The starting design was an 86-residue minibinder of three helices, modelled against a Rhodanobacteraceae response regulator containing CheY-like receiver, AAA-type ATPase, and DNA-binding domains. All structures and binding effects described here were predicted by computation, and none was measured.

Target sequence, which may cover just one domain: MVHQQTLDAPTVQTSEKTTCLLVEDNAFVSDAYQIVLEGGGFRVCQVAASEPDAIDAILTRRPDVALVDIDIDGGDSLGVATALIAKDVPVAFVTGHPRSVLPAPFSTLPYLQKPVSRAALLALVQRLEEMRDR

Starting binder: SPEEDRRELEALMRDLEPALRVLRRAHARFLQADRRAGRAIRRGESREVIDQLEREADEAYDRYRRLRRQRPGLLELLMRVARAIQ

Computed backbone of the complex, before any changes:
């Protein structure tokens, strides 16, 4: 009963239940990030390699936080970021490009330039989780 | 040498693929179970149905974690491959 009352409450803080969408088109990179995030107490509930797959994942089950690469196959990841912002999902970019390539609406979002360390990736997602918790 | 480095990377990627395939399958089963629970919540199914589906998702996730722990050096090797590709 108590956990049902806190399902939508801003005070629910269960890292085992915090879900992450990962948008990355390289399988080895997404596997690495998934293992790092799971080891940090996050669940990677969705992995998408393209914009259509990412949009489908968001619409099927809203993630709690998201990591998005700028370059994904066949798509514009800024459209994915727009959809996530519209759903009030904290989003960060993890990309090989410098922040300066992001147009103004996205240039202020949390960001890491590849290659990333285990510690930096965990710190980024932990920051996103804190943003979600109001 | 660059040629030796490339050959070593390719061999490592080949050696990693079977373990990654096992983990990807286990994680996909978790994703399936998690989506069933999410759909049940959206449909307003009974608490009993939702709790059972969430338990199934948790069990699938625990299996994925156990398979991952059976490979304690995997993450470091995978991070090396990921950095070399990027």
């Amino acid at each position: 009963m108590v956990h049902q009352q806190t399902l939508d409450a801003p005070t629910v803080q269960t890292s085992e239940k915090t879900t992450c969408l990962l948008v990355e088109d390289n399988a080895f990179v997404s596997d690495a990030y998934q293992i790092v995030l799971e080891g940090g107490g996050f669940r990677v509930c969705q992995v998408a390699a393209s914009e259509p797959d990412a949009i489908d994942a968001i619409l099927t089950r809203r993630p709690d936080v998201a990591l998005v690469d700028i370059d994904i196959d066949g798509g514009d990841s800024l459209g994915v970021a727009t959809a996530l912002i519209a759903k009030d999902v904290p989003v960060a970019f993890v990309t090989g490009h410098p922040r300066s390539v992001l147009p103004a609406p996205f240039s202020t979002l949390p960001y890491l330039q590849k290659p990333v360390s285990r510690a930096a990736l965990l710190a980024l997602v932990q920051r996103l989780e804190e943003m979600r918790d109001r | 040498s660059p040629e030796e480095d490339r050959r070593e990377l390719e061999a490592l990627m080949r050696d990693l693929e079977p373990a990654l395939r096992v983990l990807r399958r286990a994680h996909a089963r978790f994703l399936q179970a998690d989506r069933r629970a999410g759909r049940a919540i959206r449909r307003g199914e009974s608490r009993e149905v939702i709790d059972q589906l969430e338990r199934e998702a948790d069990e699938a996730y625990d299996r994925y974690r156990r398979l991952r722990r059976q490979r304690p050096g995997l993450l470091e090797l995978l991070m090396r491959v990921a950095r070399a590709i990027q």

At one end of the interface, binder helices 1 and 3 surrounded the target's Phe28, and helix 3 continued across its Ala32, Ile35 and Val36. The other end was more polar, with helices 1 and 2 meeting the target's Gln34, Glu38, Arg43 and Arg61. Each trial added a mutation to the best design so far, called the reference, and was compared with it.

## Trial 1: Met79Asn

Met79Asn sharply decreased predicted affinity. The methionine, on binder helix 3, had lightly touched a target patch including Ala32, Val36 and Val116. A short, polar amide may suit these nonpolar neighbours poorly, but the variant could not be placed reliably on the target, so its contacts were unknown.

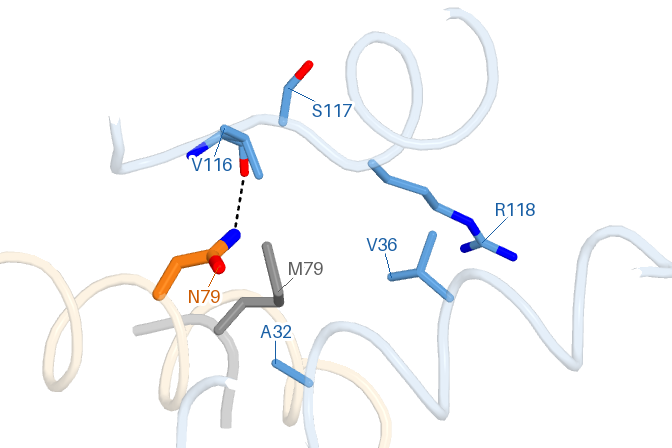
Met79Asn, with the old side chain in gray, the new one in orange, and target Ala32, Val36, Val116, Ser117 and Arg118 in blue. Each close-up shows one of several predicted models, with close polar atoms joined by dashes; a bond that most other predictions lack is treated as absent in the text.

## Trial 2: Met13Lys

Predicted affinity rose with Met13Lys, and this variant became the reference. Both side chains lay against target Phe28 from helix 1, so the contacts did not explain the gain. Lysine may have offered its hydrocarbon stem to the ring while leaving its charged tip in water.

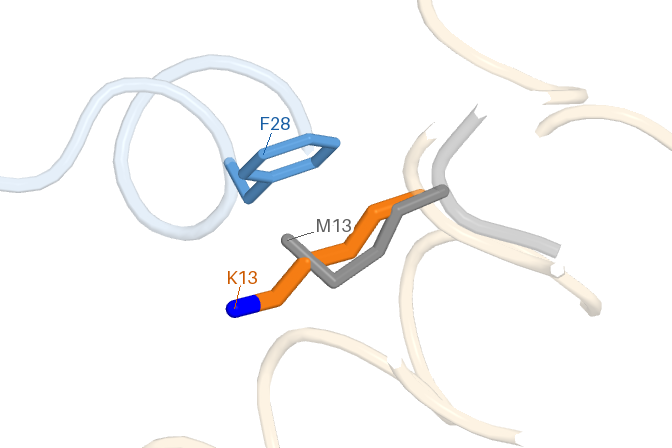
Met13Lys beside target Phe28.

## Trial 3: Met79Val

Met79Val was predicted to destabilize the complex. Valine still grazed target Ala32 and Val36 but no longer reached Val116, Ser117 or Arg118. Among other losses, binder Leu75 parted from target Val36, and binder Arg83 from target Pro115. Since asparagine had also fared poorly, methionine's length probably mattered along with its nonpolar character.

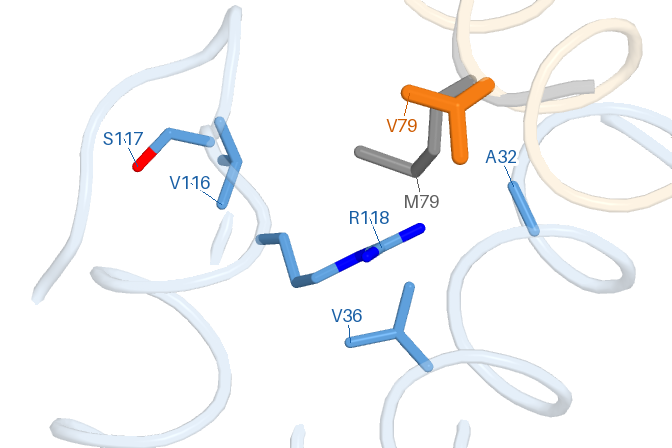
Met79Val with target Ala32, Val36 and Val116 to Arg118.

## Trial 4: Asp62Glu

Asp62Glu left predicted affinity about the same and was not kept. The aspartate on helix 2 had only brushed target Thr14, and glutamate found no consistent partner. Binder Arg42 lost a hydrogen bond to the backbone of target Leu59, at no evident cost.

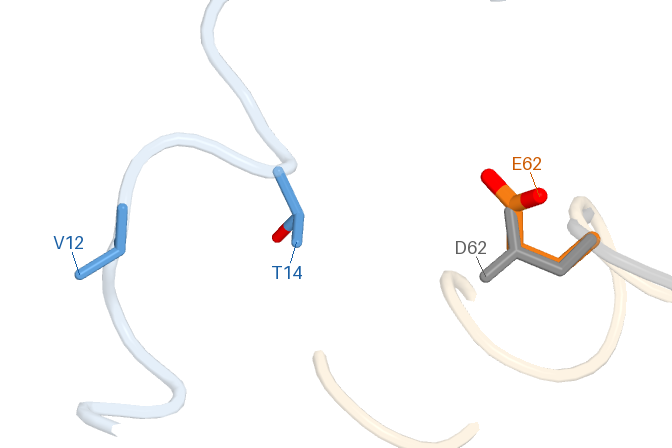
Asp62Glu with target Val12 and Thr14.

## Trial 5: Arg24Asn

With Arg24Asn, predicted affinity fell. The arginine on helix 1 had rested against target Asp31 and formed a salt bridge with it, whereas asparagine offered a neutral hydrogen bond. Contacts also shifted elsewhere, but losing the complementary charge was the likeliest cause.

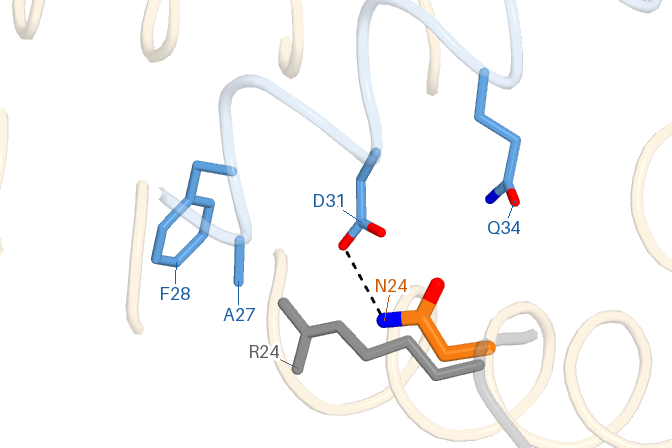
Arg24Asn with target Ala27, Phe28, Asp31 and Gln34.

## Trial 6: Leu78Val

Leu78Val was predicted to destabilize the complex greatly. From helix 3, leucine had fitted against target Phe28, Asp31 and Ala32, and the shorter valine lost Asp31. Other contacts rearranged, with binder Ile85 leaving target Asn26 and binder Arg68 leaving target Ile35. Valine probably underfilled the site, and its branching near the backbone is also less favorable in a helix.

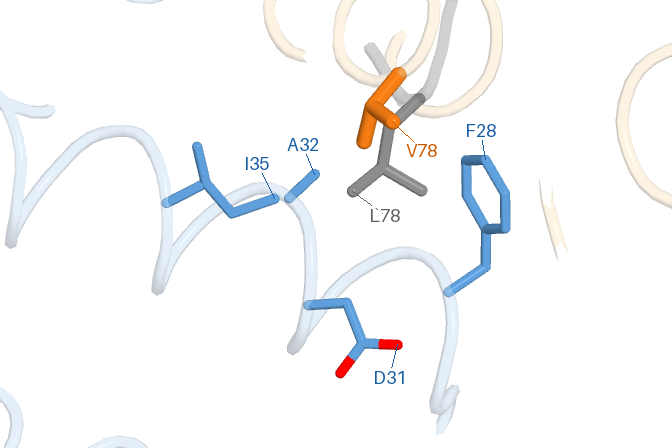
Leu78Val among target Phe28, Asp31, Ala32 and Ile35.

## Trial 7: Arg24Glu

Predicted affinity fell steeply with Arg24Glu. In place of the salt bridge, the binder now held a negative charge close to target Asp31. Asparagine had merely removed the ionic attraction, so the added repulsion plausibly explained the larger loss.

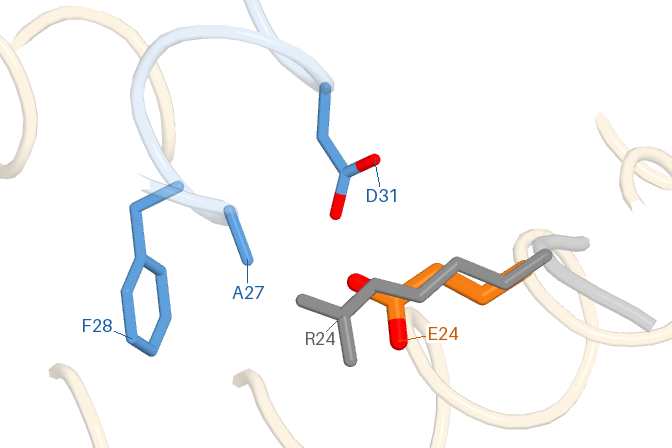
Arg24Glu with target Ala27, Phe28 and Asp31.

## Trial 8: Glu17Phe

Glu17Phe brought a large decrease in predicted affinity. The glutamate on helix 1 had leaned on target Phe28. Although aromatic rings often pair well, this variant had no dependable modelled placement from which to read a cause.

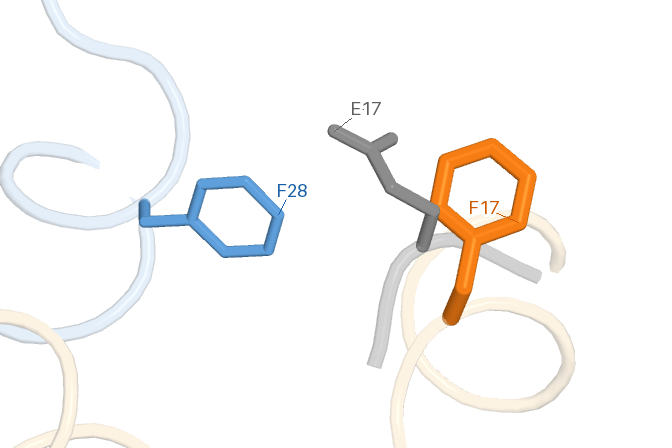
Glu17Phe with target Phe28.

## Trial 9: Leu31Phe

Leu31Phe was predicted to stabilize the complex, making Met13Lys/Leu31Phe the reference. Leucine on helix 1 had contacted target Cys45 and Gln46. Phenylalanine kept only Gln46, and binder Arg42 lost its hydrogen bond to the backbone of target Thr60. These changes did not explain the gain, though a flat ring may cover the glutamine better.

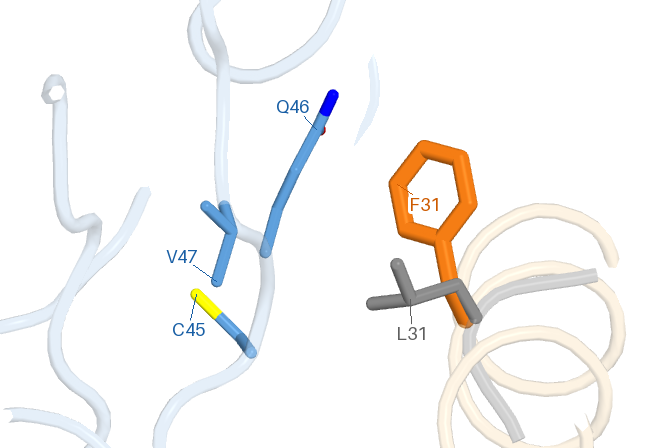
Leu31Phe beside target Cys45, Gln46 and Val47.

## Trial 10: Gly38Tyr

Predicted affinity held roughly steady with Gly38Tyr, and the reference stayed. Glycine on helix 1 had scarcely met target Thr60 and Arg61, while tyrosine settled against Arg61. Losses elsewhere may have offset this, including binder Asp34's packing against that arginine and binder Arg35's salt bridge to target Asp56.

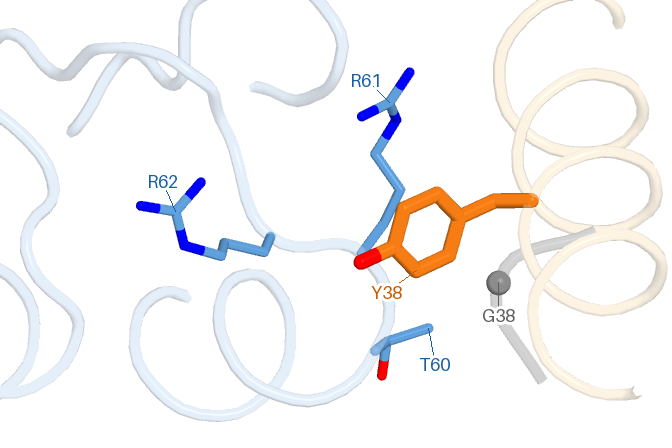
Gly38Tyr with target Thr60, Arg61 and Arg62.

## Trial 11: Glu17Gln

Glu17Gln made no appreciable difference to predicted affinity and was not carried forward. In this reference, glutamate only skimmed target Phe28, as did the similarly shaped glutamine. The negative charge therefore appeared dispensable.

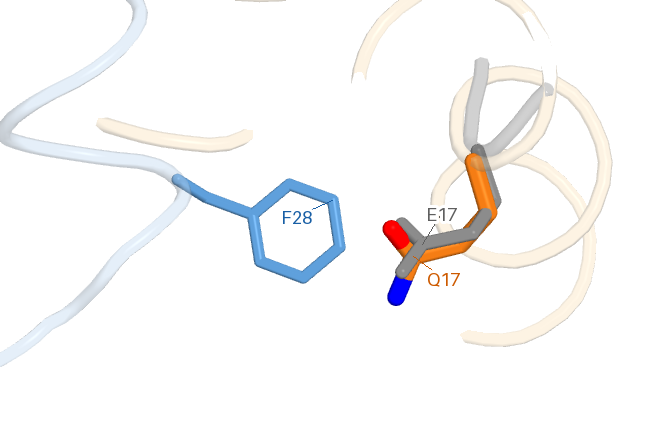
Glu17Gln next to target Phe28.

## Trial 12: Glu54Tyr

Glu54Tyr decreased predicted affinity. The glutamate on helix 2 had formed a salt bridge with target Arg61, which tyrosine hardly reached. A ring can stack on arginine, but this glancing contact apparently could not replace the charge pair.

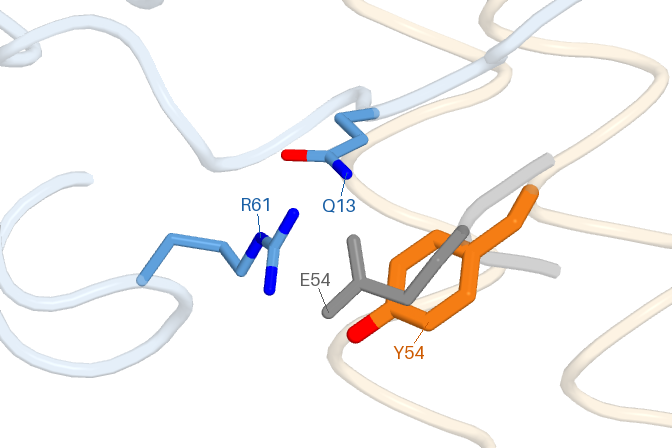
Glu54Tyr with target Gln13 and Arg61.

## Trial 13: Tyr64Glu

A large fall in predicted affinity followed Tyr64Glu. Both residues hydrogen-bonded from helix 2 to target Gln34, but only tyrosine lay against target Glu38. Binder Leu75 also lost contact with target Arg118. The penalty probably came from removing the ring's surface and introducing a negative charge near an acidic residue.

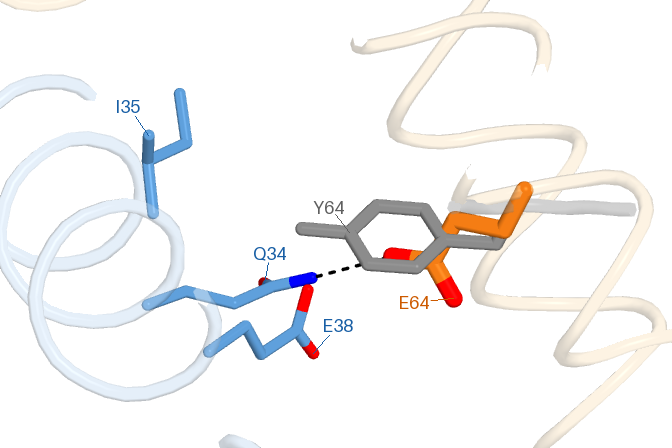
Tyr64Glu with target Gln34, Ile35 and Glu38.

## Trial 14: Glu54Ser

Glu54Ser was predicted to destabilize the complex. Short, neutral serine gave up the salt bridge to target Arg61 and made no lasting target contact. A large and a small replacement had now both fallen short, pointing to glutamate's charge as the useful feature.

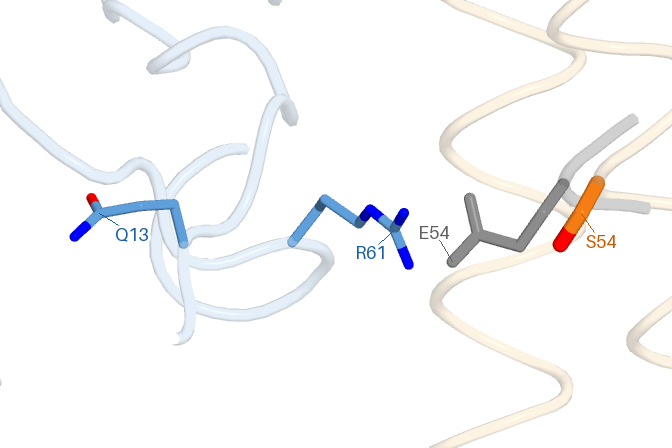
Glu54Ser with target Gln13 and Arg61.

## Trial 15: Glu17Phe

Tried again, now on Met13Lys/Leu31Phe, Glu17Phe greatly decreased predicted affinity. The ring pressed against target Phe28, which glutamate had only grazed, while binder Ile85 lost contact with target Asn26. Given that glutamine was tolerated, the ring's bulk may have disturbed the fit around Phe28.

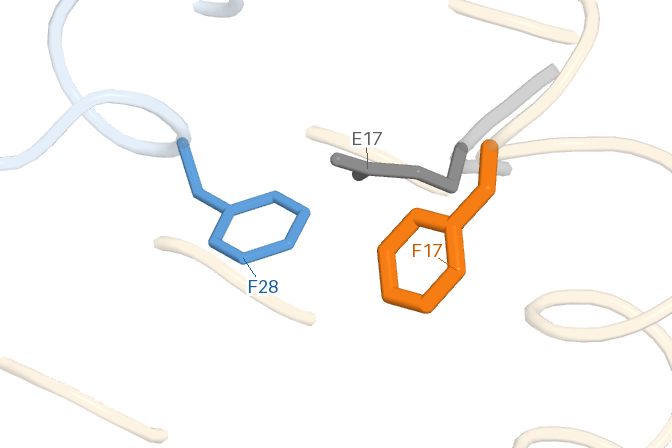
Glu17Phe beside target Phe28.

## Trial 16: Tyr61Phe

Predicted affinity decreased with Tyr61Phe. On helix 2, phenylalanine kept tyrosine's packing against target Arg43 and added Glu38, so the contacts gave no clear reason. The missing hydroxyl may have mattered in this charged setting, where the tyrosine had hydrogen-bonded to Glu38 in the starting model.

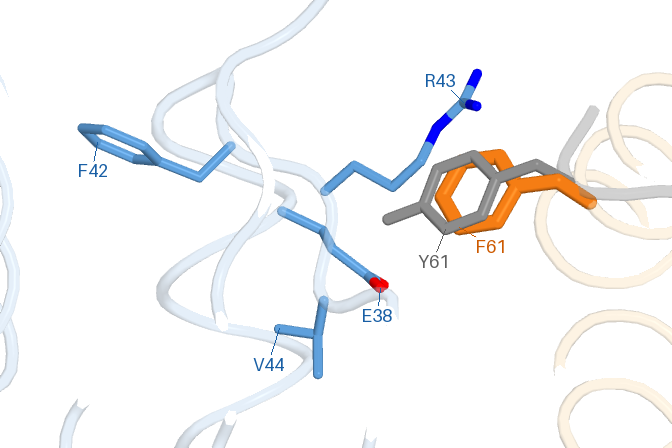
Tyr61Phe with target Glu38, Phe42, Arg43 and Val44.

## Trial 17: Gly38Thr

Gly38Thr was predicted to destabilize the complex severely. Threonine sat against target Arg61 more fully than glycine had, but that arginine lost its packing with binder Asp34 and its salt bridge with binder Glu54. The larger tyrosine had spared this bridge, so branching near the backbone seemed a likelier problem than size.

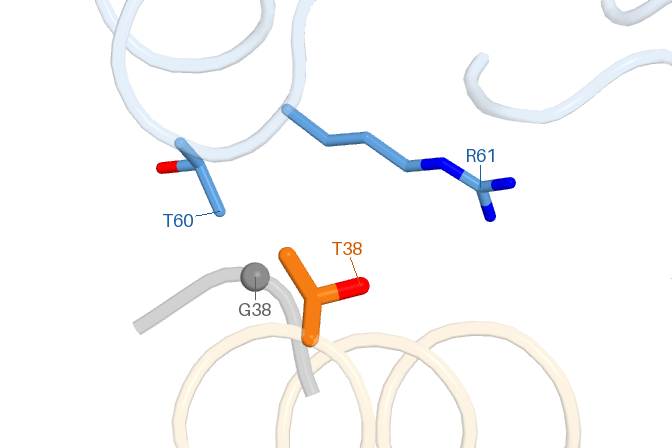
Gly38Thr with target Thr60 and Arg61.

## Trial 18: Arg24Tyr

Arg24Tyr made predicted affinity fall sharply. No trustworthy arrangement of the complex emerged, leaving tyrosine's contacts uncertain. It could not supply arginine's charge pairing with target Asp31, a shortcoming shared by asparagine and glutamate, and its rigid ring may also have fitted poorly.

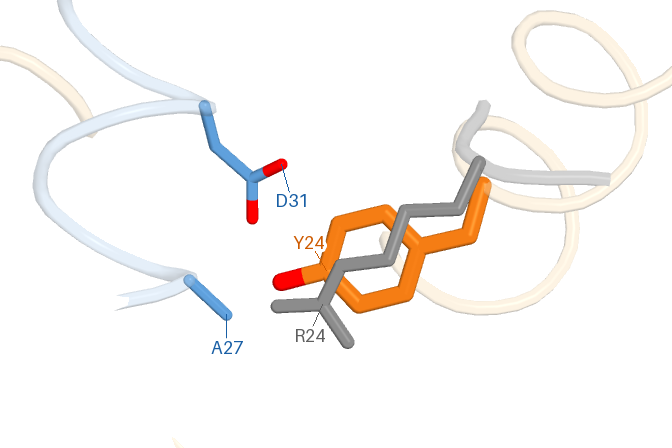
Arg24Tyr laid onto the earlier design's pose, with target Ala27 and Asp31.

## Trial 19: Phe31Tyr

Predicted affinity increased with Phe31Tyr, which entered the reference. Tyrosine rested on target Gln46 as phenylalanine had, with no new contact to explain the gain. Its hydroxyl may simply have suited the polar surroundings better.

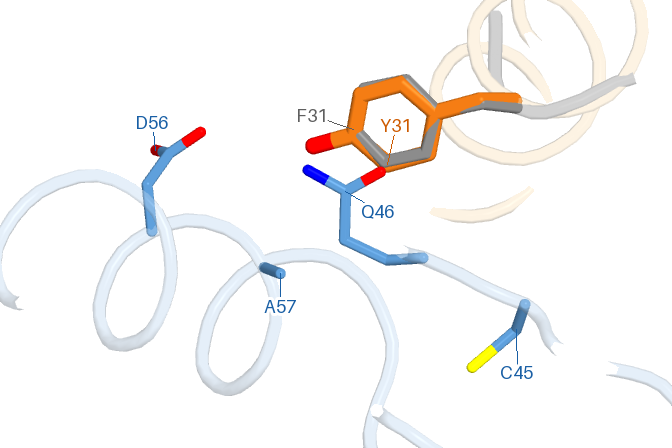
Phe31Tyr with target Cys45, Gln46, Asp56 and Ala57.

## The final design and what the target favors

The best design was Met13Lys/Leu31Tyr, with a confidently modelled interface and a predicted affinity far above that of the start.

Final binder: SPEEDRRELEALKRDLEPALRVLRRAHARFYQADRRAGRAIRRGESREVIDQLEREADEAYDRYRRLRRQRPGLLELLMRVARAIQ

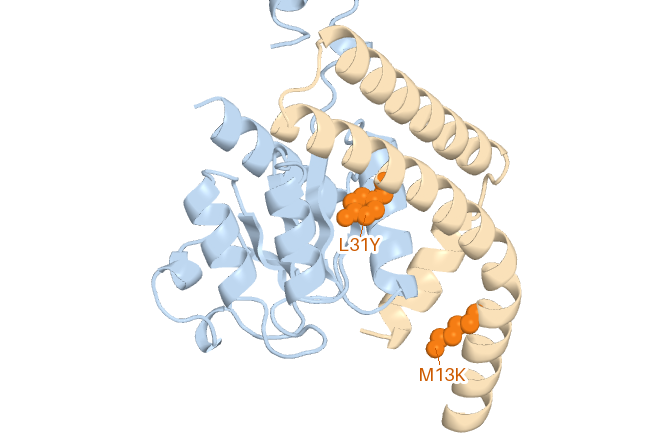
The final complex, with the target in pale blue, the binder in pale orange, and the side chains changed by Met13Lys/Leu31Tyr as orange spheres.

Around the target's Phe28 and the helix following it, the predictions favored closely fitted nonpolar side chains, supplied by binder Leu20, Leu74, Leu75, Leu78, Val81, Ala82 and Ile85. Of these, only Leu78 was tested, and both it and neighbouring Met79 were preferred to shorter replacements. At the edge of this patch, lysine was favored over methionine at binder position 13, and glutamate or glutamine over phenylalanine at 17.

Across the polar surface, the predictions favored complementary charges, notably binder Arg24 against target Asp31 and binder Glu54 against target Arg61. Binder Asp34 and Asp58 made untested salt bridges to target Arg61 and Arg43, respectively. Tyrosine was the best residue tried at binder position 31, against target Gln46, and at 61 and 64, around target Glu38. Binder position 38 accepted glycine or tyrosine but not threonine.

By these predictions, a binder should avoid neutralizing or reversing the tested charge pairs, shortening side chains at 78 and 79, stripping the hydroxyl from Tyr61 or the ring from Tyr64, and crowding the existing contacts around the target's Phe28 and Arg61.